# Side-chain changes in a minibinder against an archaeal probable glycine cleavage system H protein

The target is a probable glycine cleavage system H protein from Archaea.

Target sequence: MDVEGFELKEDLYYESSGAYIWAKVEGDIVTVGITPVGVAVAKDFVYLELPSEGDSVTQGEAFGVIETIKATGELISPVSGEVVEVNEEAQDDPASIKENPYDKWLIKIKATNLEEELKNLMDIEKAKDWYIEEIRKLREDGILE

Starting binder, the initial template: QFYEDLLKSPRFEKRLPRIEERLLEIAREIYREEHGHHHDHDHDEDELLIFLYFQTENPVIKMIILRVLERRAAAQ

All structures and binding effects described here are predicted by computation, and none has been measured.

## Phe12Tyr, Arg18Leu and Thr56Phe

What these changes produce is much weaker predicted binding. In the template, Phe12 and Arg18 of the second helix meet target Tyr47 and Asp93, by packing and a salt bridge respectively, while loop residue Thr56 hydrogen-bonds to the backbone of target Ile69. Leucine cannot form that salt bridge, nor phenylalanine that hydrogen bond. The variant has no reliable placement on the target, so the cause stays open.

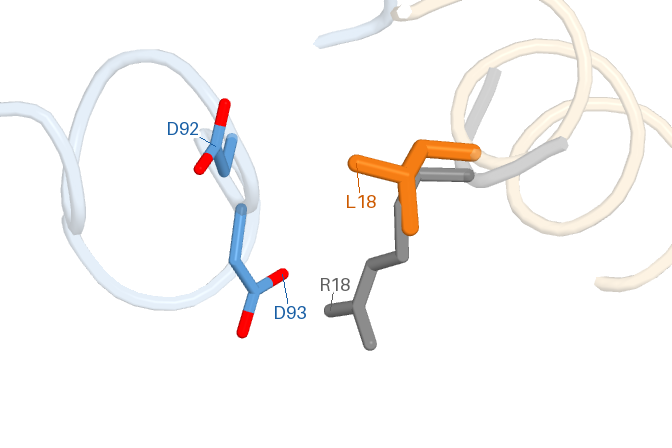
Arg18Leu near target Asp92 and Asp93, with the old side chain gray, the new one orange and target residues blue. In every panel, a dashed line is a polar contact in that particular model; only those that persist from model to model count as bonds in the text.

## Leu23Arg, Glu57Gly and Ile64Met

Our model suggests that this combination severely hinders recognition of the target, leaving the binding geometry uncertain. The template's Leu23 rests on target Val46 and its Ile64, in the fourth helix, on Tyr47; its Glu57 only grazes Ile69. A charge against nonpolar Val46 is a plausible liability, though glycine may also loosen the binder's loop.

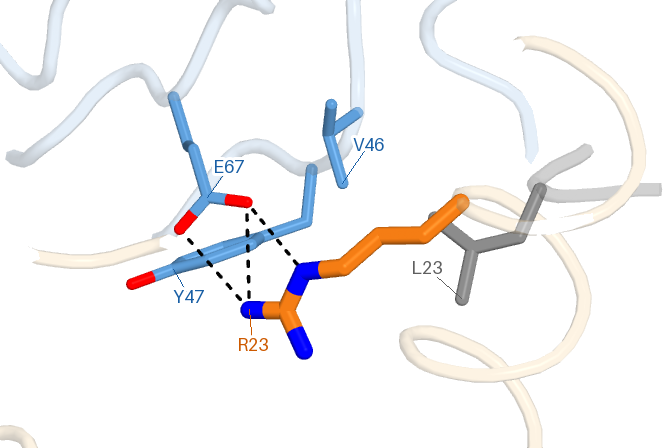
Leu23Arg beside target Val46, Tyr47 and Glu67.

## Arg15Met, Asn58Arg and Ile64Asp

These changes are expected to weaken binding greatly, and no dependable complex emerges. The binder's Arg15 hydrogen-bonds to target Gln91 and pairs with Asp92. Its loop residue Asn58 hydrogen-bonds to target Glu67 and the backbone of Thr68 and Ala71. Both are replaced while an acid is introduced where the binder meets target Tyr47, and any of the three could contribute.

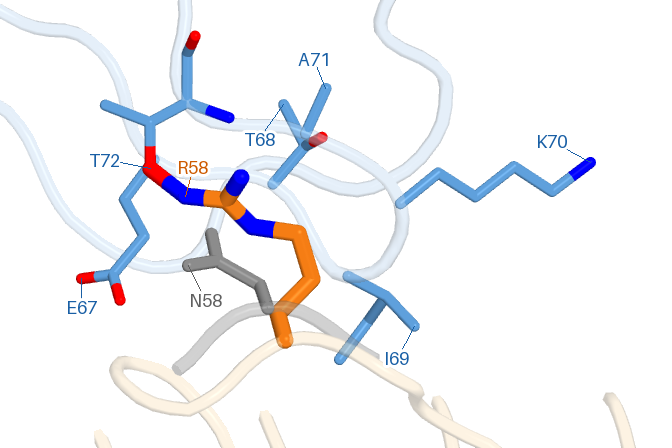
Asn58Arg beside target residues Glu67 through Thr72.

## Glu57Phe, Asn58His and Val60Arg

Bearing these substitutions, the binder is predicted to bind far less strongly. Its His58 touches target Ile69 through Ala71 and hydrogen-bonds to Thr72, but lacks the original asparagine's bonds. Arg60 lies against target Glu67, as valine does, without gaining a salt bridge, and Phe57 finds no lasting contact. Binder Arg22 and Ile61 also lose packing, suggesting a disturbance beyond the loop.

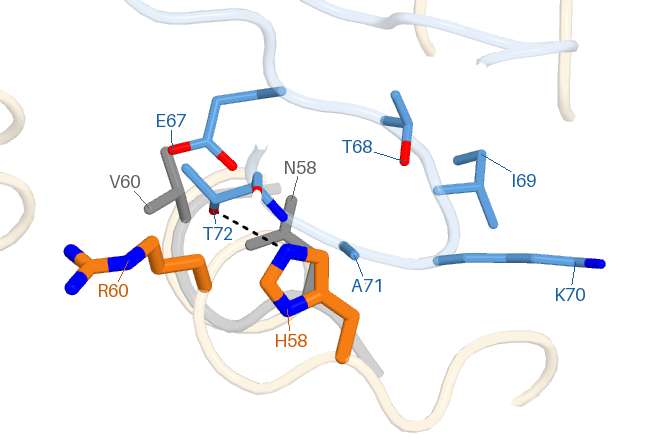
Asn58His and Val60Arg with target residues Glu67 through Thr72.

## Leu6Gln, Arg15Ile and Leu23Ala

The modelled result of these changes is weaker binding. Binder position 6, in the first helix, remains peripheral. Ile15 packs against target Tyr47 and Asp92, while binder Arg11 and Lys14 take over the polar contacts with target Gln91 and Asp92. Ala23 is too short to reach target Val46, and that loss may be the more costly one.

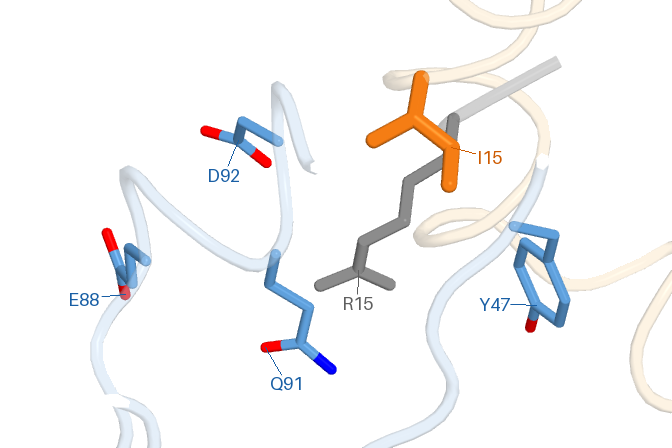
Arg15Ile among target Tyr47, Glu88, Gln91 and Asp92.

## Arg11Leu, Arg22Lys and Leu23Val

Our model suggests that this set hinders recognition. Leu11 gives up only glancing contacts. Lys22 loses arginine's hydrogen bond to the backbone of target Phe45 and scarcely reaches Ala95, and binder Arg15 loses its bond to target Gln91. Val23 only brushes target Val46, again hinting that this position needs leucine's reach.

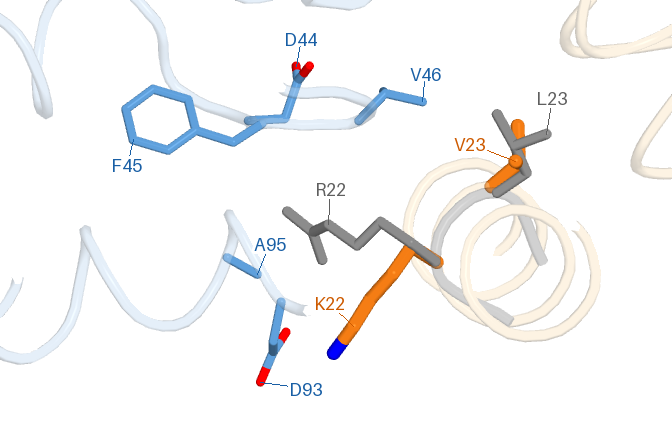
Arg22Lys and Leu23Val near target Phe45, Val46 and Ala95.

## Tyr3Phe, Asp42Glu and Phe54Tyr

These changes are expected to leave binding about as it is. The binder's Tyr3 only skims target Glu67, and Phe3 makes no persistent contact. Binder positions 42 and 54 stay clear of the target before and after, which probably explains their tolerance.

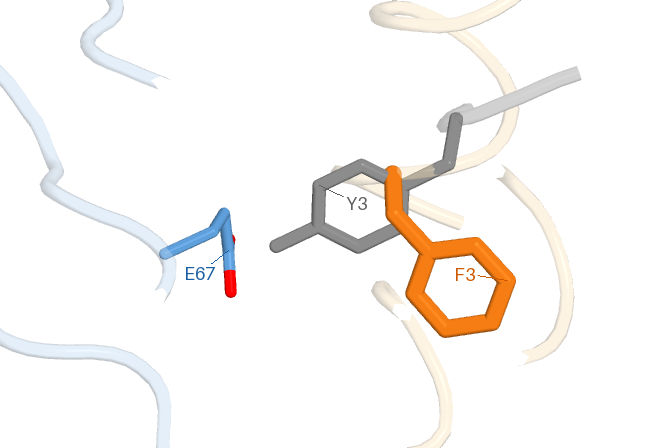
Tyr3Phe near target Glu67.

## Leu6Lys, Arg18Lys and Ile61Met

With these substitutions, the binder is predicted to bind more strongly. Lys6 turns a marginal contact into packing and a salt bridge with target Glu49. In the fourth helix, the longer, flexible Met61 keeps isoleucine's contacts with target Val46, Glu67 and Thr68 and adds Ile69. Binder Tyr3 and Thr56 also settle against target Val65 and Ile69, respectively.

Lys18, however, loses the salt bridge to target Asp93. The new charge pair and broader packing plausibly outweigh this, though no change is tested alone. This variant becomes the template.

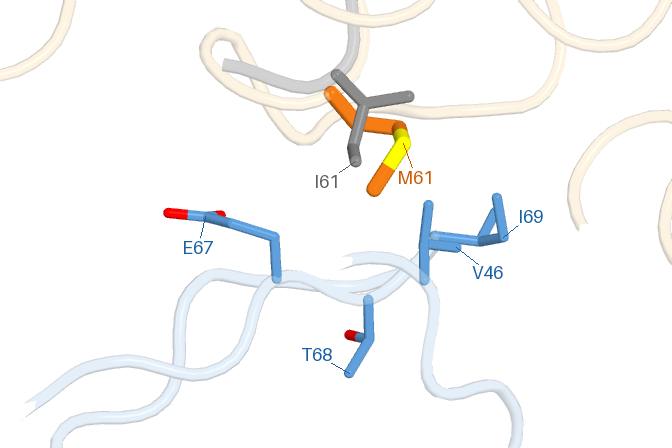
Ile61Met against target Val46, Glu67, Thr68 and Ile69.

## Tyr3Phe and Leu23Arg

What this pair produces is much weaker predicted binding, with no trustworthy pose. The template's Tyr3 now contacts target Val65, and its Leu23 still covers Val46. Tyr3Phe is tolerated in the earlier template, whereas both variants carrying Arg23 fare very poorly, so the charge facing Val46 is the likelier cause.

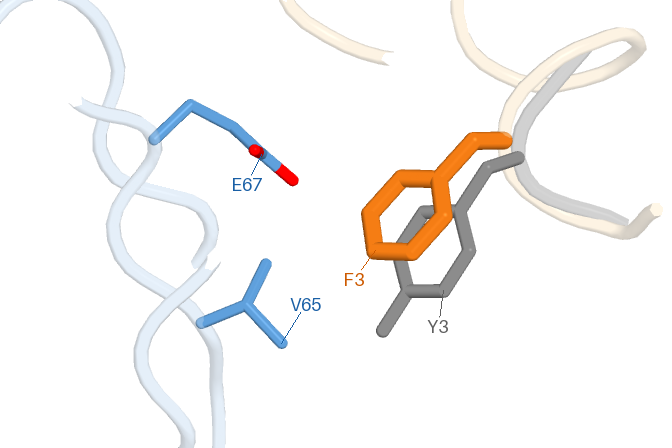
Tyr3Phe near target Val65 and Glu67, with the variant laid onto the template's pose.

## Arg11Glu, Phe12Met and Ile64Leu

Our model suggests that these changes have little effect on recognition, and the template stays. Glu11 drops a faint contact with target Ser52. Met12 and Leu64 both keep nonpolar surface against target Tyr47, which may be what matters most at these positions. Leu64 leaves target Glu67, and binder Tyr3 and Thr56 lose their packing, at no evident net cost.

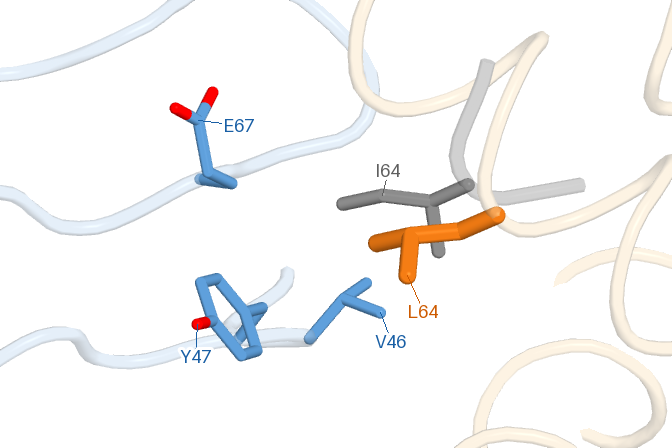
Ile64Leu beside target Val46, Tyr47 and Glu67.

## Phe12Met and Asn58Phe

This pair is expected to weaken binding. Met12 still contacts target Tyr47 and is tolerated in the preceding variant, which points toward Phe58. Its ring lies on target Lys70, Ala71 and Thr72 but cannot reproduce asparagine's hydrogen bonds. New polar contacts from binder Arg15 to target Leu48 and Glu49, and from the binder's Gln55 backbone to target Lys70, apparently do not compensate.

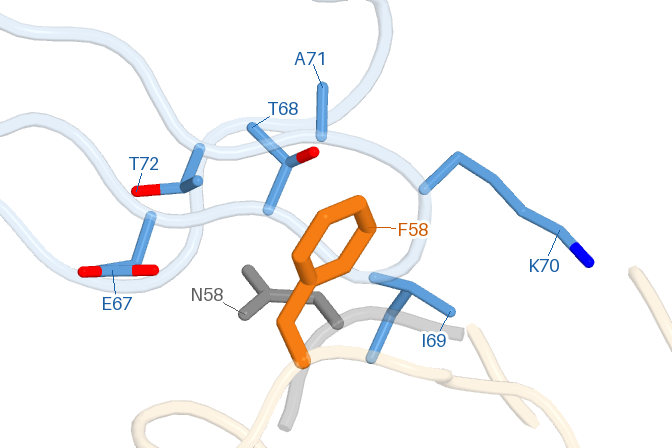
Asn58Phe beside target residues Glu67 through Thr72.

## Ile26Lys and Val60Ile

Carrying these substitutions, the binder is predicted to bind less strongly. Lys26 in the second helix keeps isoleucine's target partners, Asp44 and Ile69, and Ile60 stays on target Glu67. Binder Arg22 loses the salt bridge to target Asp44 that it has in this template, and Lys26 forms none in its place. A charge beside Ile69 may be unfavorable, but the contacts do not settle it.

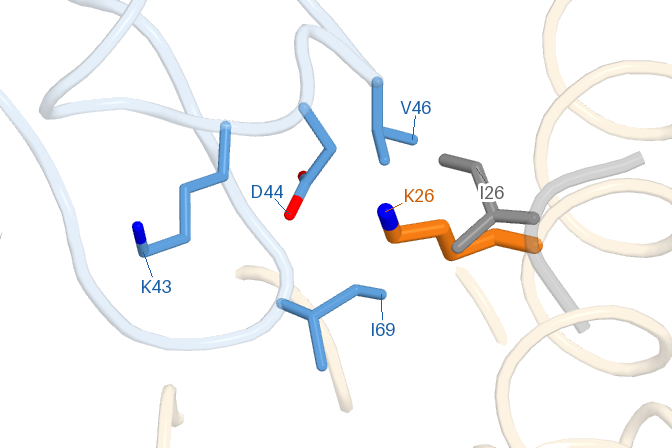
Ile26Lys among target Lys43, Asp44, Val46 and Ile69.

## Phe12Leu, Asn58Phe and Ile64Lys

The computed outcome of these changes is far weaker binding. Leu12 hardly reaches target Tyr47, and Phe58 again lacks the loop's hydrogen bonds. Lys64 stays on target Tyr47 and gains a salt bridge with Glu67, but binder Lys6 loses its hold on target Glu49. An added charge pair does not appear to offset these dispersed losses.

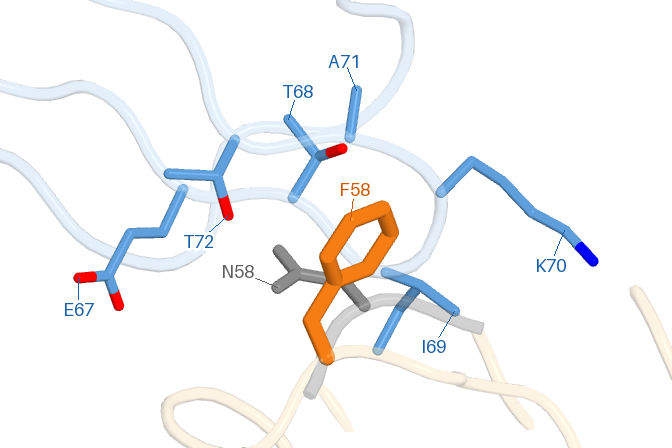
Asn58Phe near target Glu67, Lys70 and Ala71.

## Ile19Ala and Arg22Tyr

Our model suggests that this pair leaves recognition essentially unaffected, so it is not carried forward. Ala19 gives up packing on target Tyr47, which binder Arg15 now touches. Tyr22 trades arginine's bonds with target Asp44 and Phe45 for packing on Val46 and a hydrogen bond to Asp93, retaining Ala95. It also removes a positive charge near target Lys98. Gains and losses may cancel.

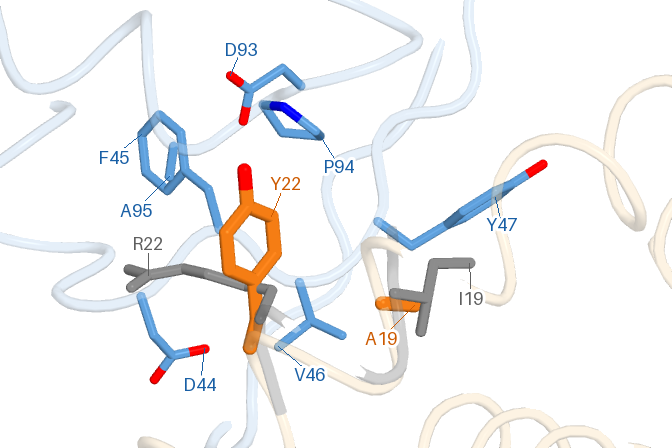
Arg22Tyr and Ile19Ala with target Val46, Tyr47, Asp93 and Ala95.

## Tyr3Phe and Arg15Leu

These changes are expected to leave binding roughly unchanged. Phe3 loses contact with target Val65. Leu15 touches target Asp92 without a salt bridge, but binder Arg11, a helical turn away, pairs with that acid and packs on target Gln91. This stand-in may explain why Arg15 is replaceable here.

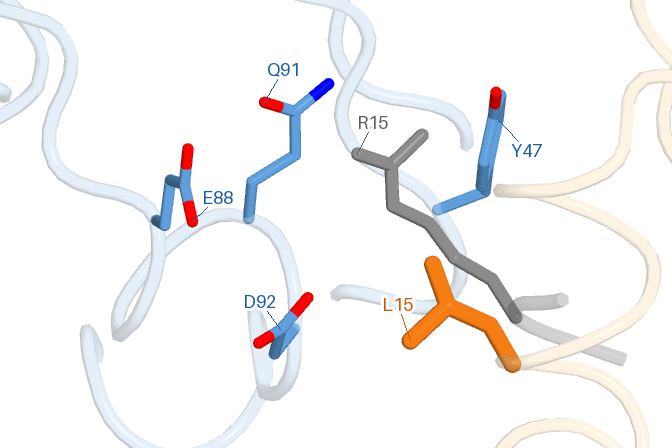
Arg15Leu near target Tyr47, Glu88, Gln91 and Asp92.

## Tyr3Lys and Arg11Leu

Bearing these substitutions, the binder has about the same predicted affinity. Neither new side chain holds a contact, so Tyr3's packing on target Val65 and Arg11's light touch on target Ser52 both seem dispensable. This also makes Arg11Leu an unlikely cause of the earlier decline alongside Arg22Lys and Leu23Val.

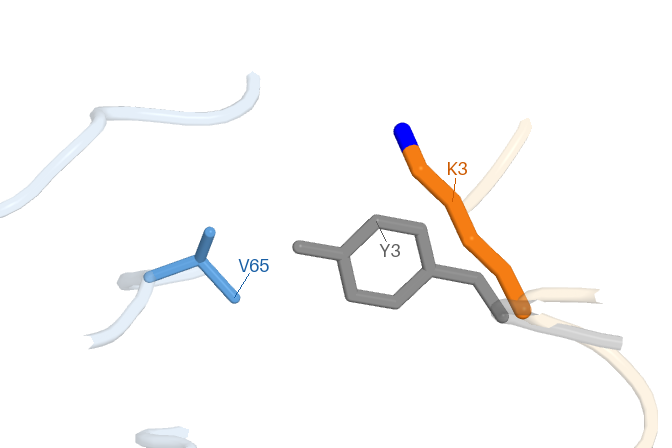
Tyr3Lys near target Val65.

## Arg22Gln and Leu23Tyr

What these changes produce is a large drop in predicted binding. Gln22 exchanges arginine's contacts for a hydrogen bond to target Asp93. Tyr23 packs on target Val46 and bonds to its backbone. The binder's loop gains backbone bonds to target Ile69, but binder Ile26 and Leu52 both lose their packing on it. The bulky ring may be shifting the binder off this nonpolar contact.

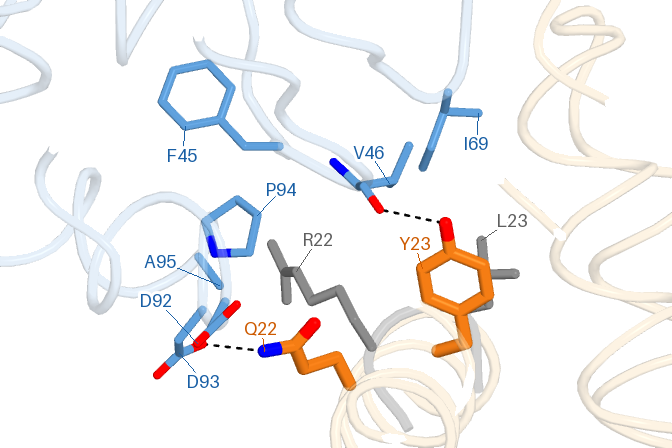
Arg22Gln and Leu23Tyr near target Phe45, Val46, Ile69 and Asp93.

## Phe12Asn, Leu23Phe and Glu57Asn

Our model suggests that this combination hinders recognition. Asn12 replaces packing on target Tyr47 with a hydrogen bond, and Asn57 stays marginal. Phe23 reaches both target Val46 and Ile69, while binder Arg15 shifts toward target Tyr47 and cedes its salt bridge with Asp92 to binder Arg11. Either the lost nonpolar cover on Tyr47 or the added bulk at position 23 could be responsible.

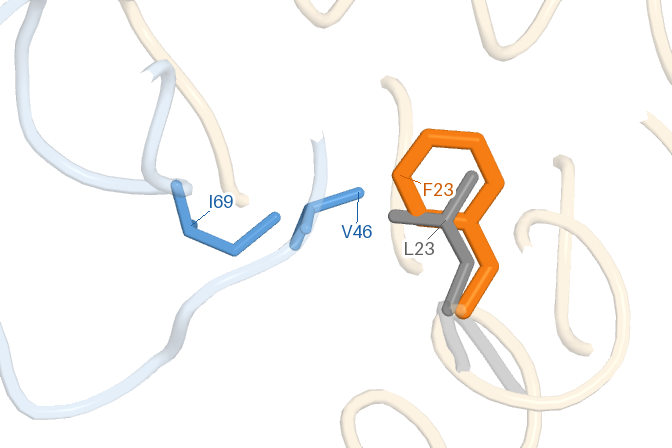
Leu23Phe against target Val46 and Ile69.

## Arg22Ile and Ile30Tyr

This pair is expected to improve binding. Ile22 gives up arginine's bonds to target Asp44 and Phe45, packs on Val46 and Pro94, and removes the like charge near Lys98. Farther along the second helix, Tyr30 reaches target Ile69, which the shorter isoleucine does not. Binder Lys18 also gains packing and a salt bridge with target Asp93. Wider nonpolar coverage is a reasonable explanation, though the two changes are not separated. This variant becomes the template.

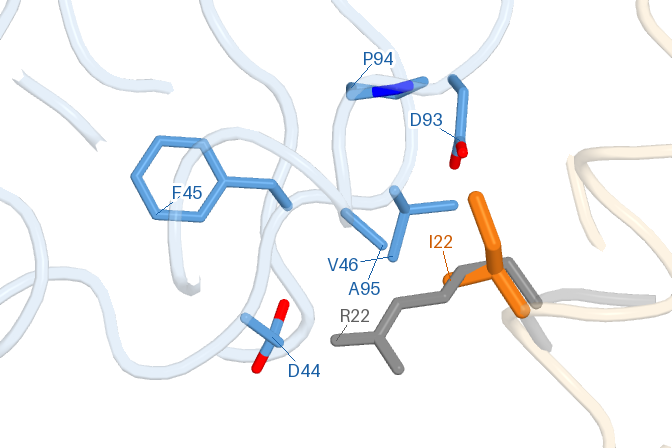
Arg22Ile among target Asp44, Phe45, Val46, Asp93, Pro94 and Ala95.

## The resulting design

The best design overall carries Leu6Lys, Arg18Lys, Arg22Ile, Ile30Tyr and Ile61Met. It is predicted to bind better than the starting binder, with a confidently modelled interface.

Final sequence: QFYEDKLKSPRFEKRLPKIEEILLEIAREYYREEHGHHHDHDHDEDELLIFLYFQTENPVMKMIILRVLERRAAAQ

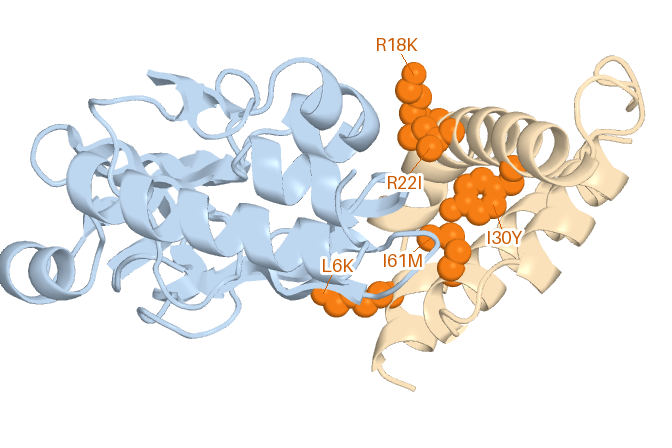
The final complex, with the target pale blue, the binder pale orange and side chains that differ from the start shown as orange spheres.

## What this target wants from a binder

The predictions favor nonpolar coverage of target Val46, Tyr47 and Ile69. Binder Ile22, Leu23 and Met61 cover Val46; Phe12, Ile19 and Ile64 cover Tyr47; and Ile26, Tyr30, Leu52, Thr56 and Met61 surround Ile69. Methionine at 12 and leucine at 64 appear acceptable.

Around this center, they favor a small polar amide at binder position 58, bonding to target Glu67 and the nearby backbone. They also favor positive side chains facing the target's acids: Lys6 at Glu49, Arg15 at Glu88 and Asp92, and Lys18 at Asp93. Binder positions 3 and 11 look permissive, and 42 and 54 accept conservative changes.

The predictions argue most consistently against replacing binder Leu23 or Asn58. Every such variant fares worse, although each carries other changes too. Charges at binder positions 23, 26 and 64 are likewise disfavored, as is trading nonpolar packing on the target's central patch for an extra hydrogen bond.